# Side-chain replacements in a nanobody against the RNase P protein

The target was the protein component of ribonuclease P, the enzyme that trims the 5′ leader from precursor tRNA, from Alcanivorax borkumensis. The site spanned a helix, the strands beside it and several arginine-bearing loops.

Target sequence: MPISQAFTRQHRLLTGPQYQTVFDQPEWKVGLGGYLLLVTRNSQPHPRLGLVIGRKRVKRAVDRARIKRRVREQFRCRQQELAGLDIILLVRGRIENPNPNQVTLDITRLFDKLLAKCRQA

Starting nanobody: EVQLLESGGGEVQPGGSLRLSCAASGFTDSILFMSWYRQAPGKQREWVSTIYIDDQIFYAESVKGRFTISRDNAKNTLYLQMSSLRAEDTAVYYCAALTSGPYSYDLHRYWGQGTLVTVKP

A model of the two together, with the target as the first chain:
């Protein structure tokens, strides 16, 4: 039957220790421009996503919301391929050309790079 | 030079309050989060609380409801307001920060020297 691509509470990093484990022990780090994915393995039946997007690097709330939405969309659509992973998306640098189309392209490419790294492991 | 300098420790009666400060200076990379840790004599360092660059906040269960983490970005200072203090809160309290450059894959962790909190019996 079709595999669910819902994004529910169980697909979120929710606690300090969950976030801290990814920051302390990232197995993969994948960057594109100002975006960075940090990834480590988990023991859950599904992948989990956390987001860290500060207003210092992305000043407008609408832009932060757009980035969050695109990241969640890519995560949701790729859940089978991301199985067993805890993932944090963060913005650590300037986002060049933050229009909606470019954000979509950049986030898509970022997840493509992650999956390419996962296949090579 | 990157420095984290804690202050505000001291002796207090059970049920009392203290406010710890951590002045951050010399940081050129993005500070992704700042944390408080503590270490009681003869014990391992334990995590207390973290505030992320996007203002997400997490607490250890042992301090929830009694401690409040906050940050003053204008002064580049982290705070820990401690109330309802107990004997088991006696420890050296450490400030920590994790940074990332805007296009670097490296994560850098910095520690302060600590400030002693003693809750008298």

All structures and outcomes here came from computation, and none was measured experimentally. Residues are numbered sequentially along each chain, without an antibody scheme. Each mutant was built on and compared with the best design so far, called the reference, and every replacement was in the nanobody.

1. F33->L in CDR1 was predicted to improve binding. Both side chains rested against target F23, but with leucine, nanobody L32 also reached target R92 and nanobody Y105 met target V30. The smaller residue may have let the surrounding loops settle closer. This mutant became the reference.

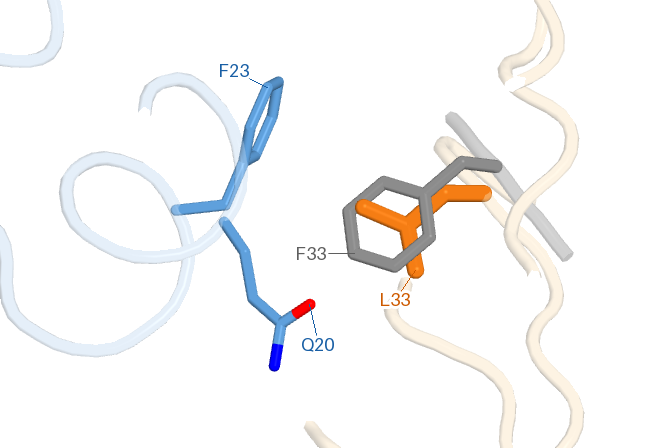
F33->L near target Q20 and F23, with the old side chain in gray, the new one in orange and target residues in blue. Each close-up shows one of several predicted models, with close polar atoms joined by dashes; a bond that most other predictions lack is treated as absent in the text.

2. With R109->Y in CDR3, the modelled interface deteriorated sharply. Arginine had formed a salt bridge with target D24. Tyrosine hydrogen-bonded to target Q20 and D24, but these neutral bonds apparently could not replace the charge pair. Nanobody Y37 also lost its bond to target Q20. R109 was retained.

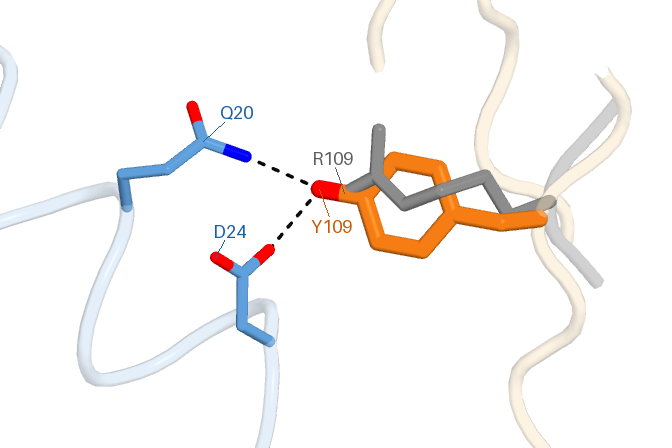
R109->Y beside target Q20 and D24.

3. G101->Y in CDR3 came out behind in the prediction and was dropped. The backbone hydrogen bond to target R92 survived, but the ring found no partner, and nanobody Y103 left target G33. The loop may need the conformational freedom of glycine here.

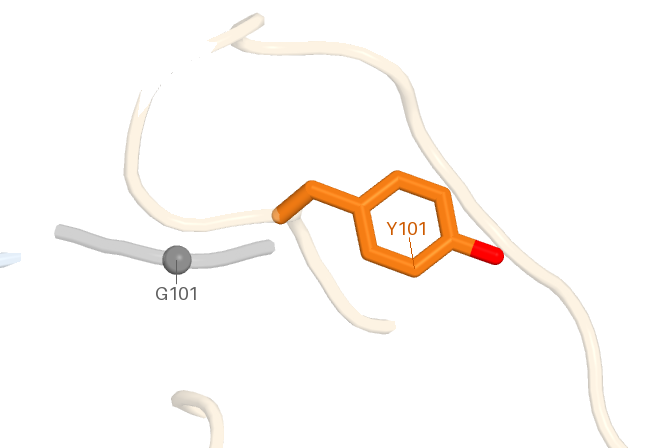
G101->Y, with the previous nanobody superimposed on the new pose.

4. The CDR3 pair S100->V and Y105->E left predicted binding about level. Valine touched target R92 but could not hydrogen-bond to it as serine had. Glutamate preserved the bonds to target K29 and G31 while giving up the ring's packing against target V30 and G31. The individual effects could not be separated, and the reference stood.

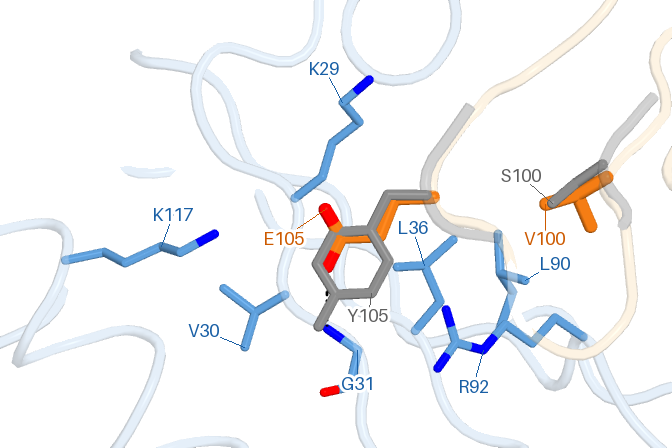
S100->V and Y105->E among target residues including K29, G31, L36 and R92.

5. L107->V in CDR3 was expected to reduce affinity severely. Leucine had lain against target L38, on one of the strands, whereas the mutant could not be placed reliably on the target. Valine is probably too short for this hydrophobic contact, although there was no dependable structure to confirm that. Leucine stayed.

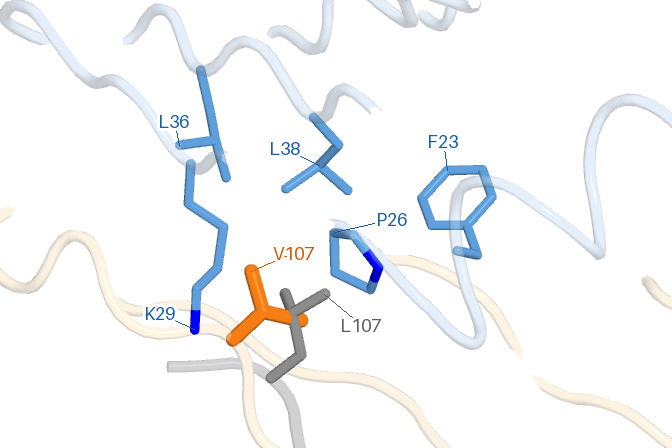
L107->V with target F23, P26, K29, L36 and L38.

6. Together, D54->K and Q56->M in CDR2 were predicted to impair binding greatly, and neither was kept. Aspartate and glutamine had hydrogen-bonded to the target backbone at I53 and L51, respectively. Lysine made no lasting contact, and methionine offered only packing against target Y19 and V52. Losing both bonds along the strand was the likely cost, though the share of each replacement is unknown.

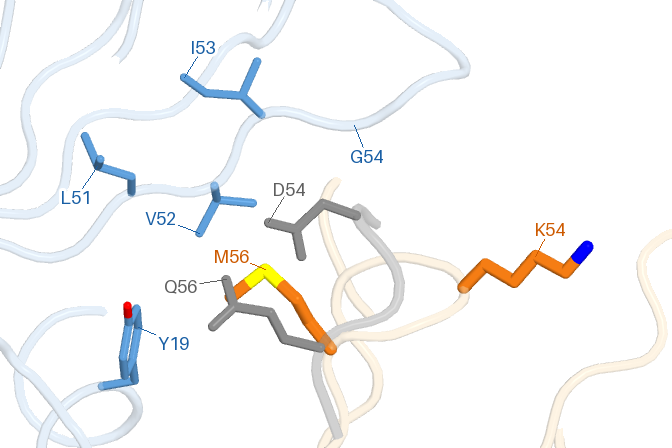
D54->K and Q56->M alongside target Y19 and the stretch from L51 to G54.

7. L98->R in CDR3 made little difference to the prediction. Arginine maintained leucine's contact with target F23 and added a salt bridge to target D24. Meanwhile, nanobody S30 and Y37 lost hydrogen bonds to target R92 and Q20, respectively, which may have cancelled the gain. The reference was unchanged.

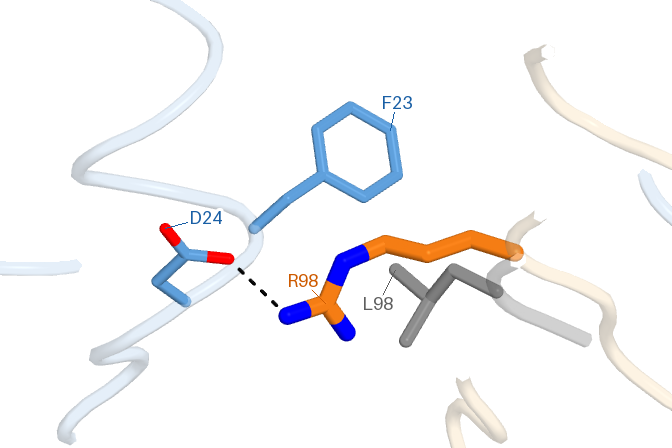
L98->R next to target F23 and D24.

8. D106->E in CDR3 was essentially neutral for computed affinity and was not adopted. Aspartate had only grazed target K29, and the longer glutamate found no consistent partner, as might be expected of a peripheral position.

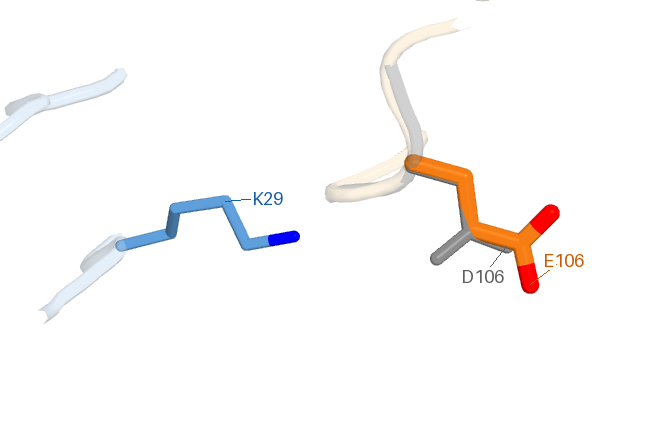
D106->E near target K29.

9. Y105->E, this time alone, was predicted to boost binding. Glutamate kept the packing against target K29, V30, G31 and L36, along with the hydrogen bond to the G31 backbone. It lost the bond to target K29 but gained a salt bridge with target K117, a plausible source of the advantage. In hindsight, S100->V had probably offset this benefit in mutant 4. The new reference carried L33 and E105.

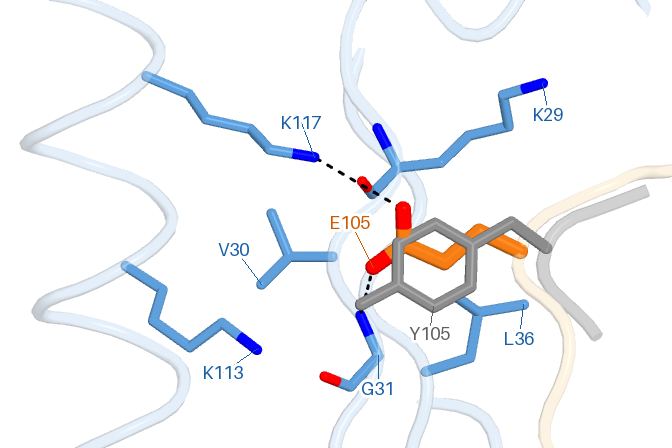
Y105->E with target K29, V30, G31, L36, K113 and K117.

10. P102->R in CDR3 was predicted to diminish binding, so proline stayed. The proline backbone had hydrogen-bonded to target R92, whereas arginine merely brushed target G33 and R92. Nanobody Y103 also lost its contact with target G33. Proline may help shape this turn, and a positive charge is probably unwelcome beside a target arginine.

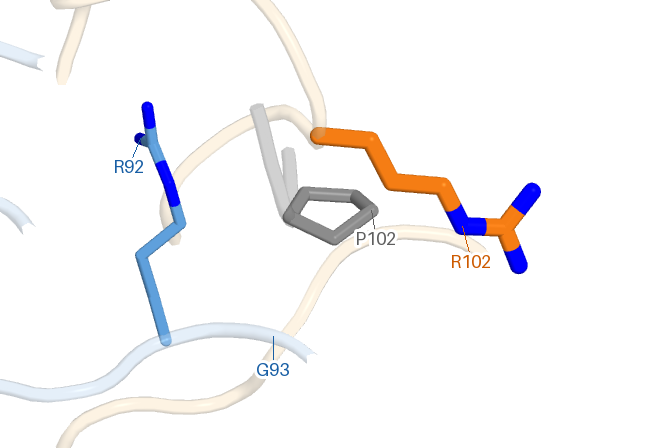
P102->R beside target R92 and G93.

11. Y103->T in CDR3 came out slightly behind in the prediction and was set aside. The ring had lain over target G33 and G34, where the absence of side chains exposes the backbone. Threonine lost that contact and only skimmed target R92, so the ring seems to have made a modest contribution.

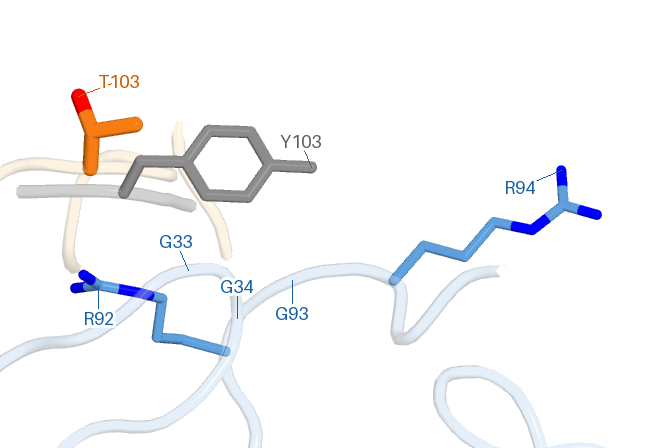
Y103->T near target G33, G34 and R92 to R94.

12. L32->I with the reversion L33->F, both in CDR1, was expected to enhance affinity. Isoleucine touched target F23, L90 and R92 just as leucine had, and position 33 remained on target F23, so the local contacts did not explain the gain. Elsewhere, hydrogen bonds formed from nanobody Q56 to target Y19 and from the nanobody E105 backbone to target K29, hinting at subtly better seating. This mutant, with I32, F33 and E105, became the reference.

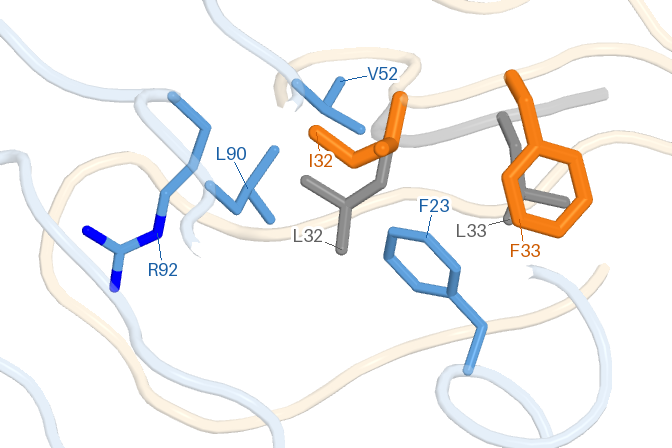
L32->I and L33->F with target F23, V52, L90 and R92.

13. P102->H with Y103->W left the modelled interface about as good as before. Histidine lost proline's backbone bond to target R92, and tryptophan did not hold tyrosine's place on target G33 and G34. Nanobody E105 regained the salt bridge to target K117, which the reference now lacked, and this may have compensated. Neither replacement was carried forward.

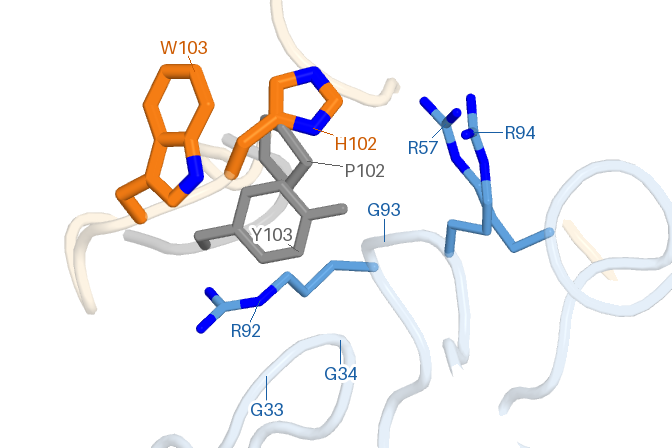
P102->H and Y103->W among target residues including G33, G34, R57 and R92.

14. The reversion E105->Y was predicted to bind about equally well, and E105 stayed. Both residues hydrogen-bonded to target K29 and G31, and tyrosine exchanged contact with target L36 for V30 and G31. With no bridge to target K117 in this reference, glutamate perhaps had little advantage to lose. This mutant differed from the start only by L32->I, which suggests that isoleucine could supply much of the accumulated gain.

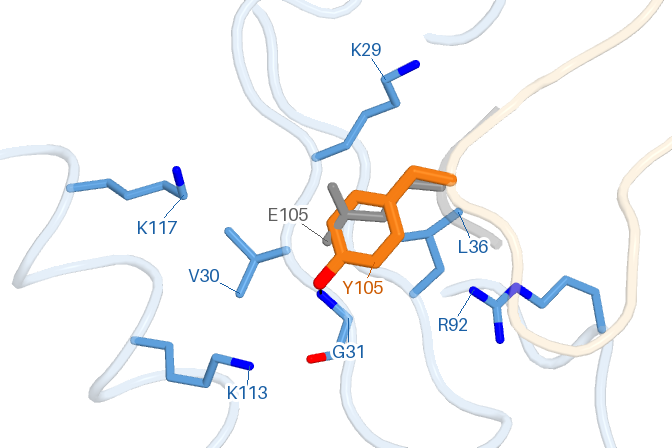
E105->Y with target residues including K29, V30, G31, L36 and K117.

15. D54->F with S100->D came out far behind in the prediction and was discarded. Phenylalanine leaned on target R57, abandoning aspartate's bond to the target I53 backbone. Nanobody D100 formed salt bridges with target K29 and R92, but the whole nanobody moved, and its I32 came away from target F23. As in mutant 6, a large penalty accompanied the removal of D54, although neither mutant isolated it.

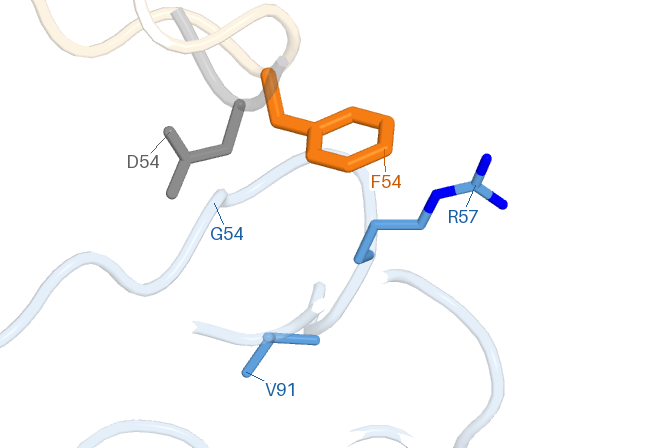
D54->F near target G54, R57 and V91, with the previous nanobody superimposed on the new pose.

16. E105->D was expected to reduce affinity slightly and was not kept. Aspartate still touched target L36 and formed a salt bridge with target R92, but the hydrogen bonds to target K29 and G31 disappeared. Charge alone was evidently insufficient, since both glutamate and tyrosine had the reach to bond to the target G31 backbone.

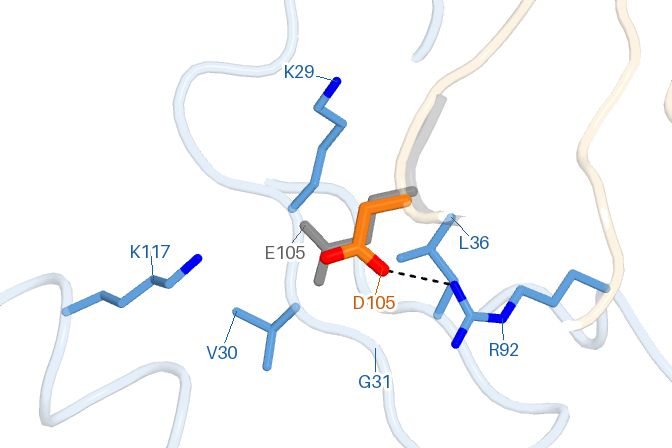
E105->D with target residues including K29, G31, L36 and R92.

The best design overall was mutant 12. It differed from the start by L32->I and E105 in place of Y105, came out far ahead of it in the prediction, and had a confidently modelled interface.

Final nanobody: EVQLLESGGGEVQPGGSLRLSCAASGFTDSIIFMSWYRQAPGKQREWVSTIYIDDQIFYAESVKGRFTISRDNAKNTLYLQMSSLRAEDTAVYYCAALTSGPYSEDLHRYWGQGTLVTVKP

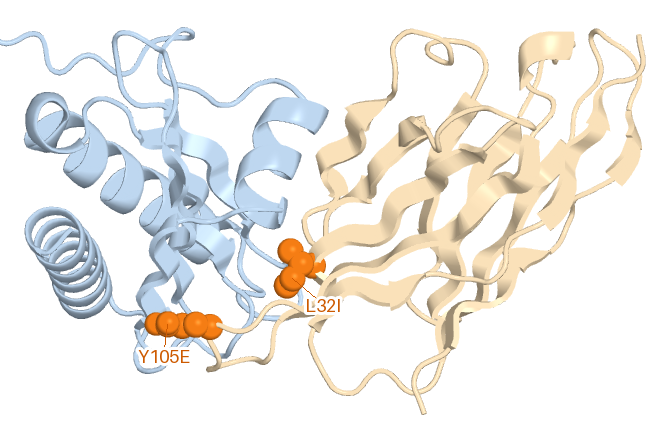
The final complex, with the target in pale blue, the nanobody in pale orange and its changed side chains, I32 and E105, as orange spheres.

Against this target, the predictions favored a hydrophobic center, with nanobody I32, F33, Y52 and L98 gathered around target F23 and a full-length leucine at 107 against target L38. Isoleucine was preferred at 32, while leucine at 33 helped alongside L32 but was never tried with I32.

Around that center, they favored well-placed polar groups: nanobody R109 paired with target D24, and nanobody D54 and Q56 bonded to the backbone of the target strand. Position 105 did best with glutamate or tyrosine, both long enough to reach target G31, with glutamate ahead in one background. In the CDR3 turn, nanobody S100, G101, P102 and S104 held target R92 through hydrogen bonds, mostly from the backbone.

The predictions argued most strongly against shortening L107, exchanging R109 for tyrosine, or making the paired replacements that removed D54. Bulk at 101 and arginine at 102 were also unfavorable, and smaller residues at 103 and 105 mildly so. New salt bridges did not reliably improve predicted binding when existing hydrogen bonds were lost along the way.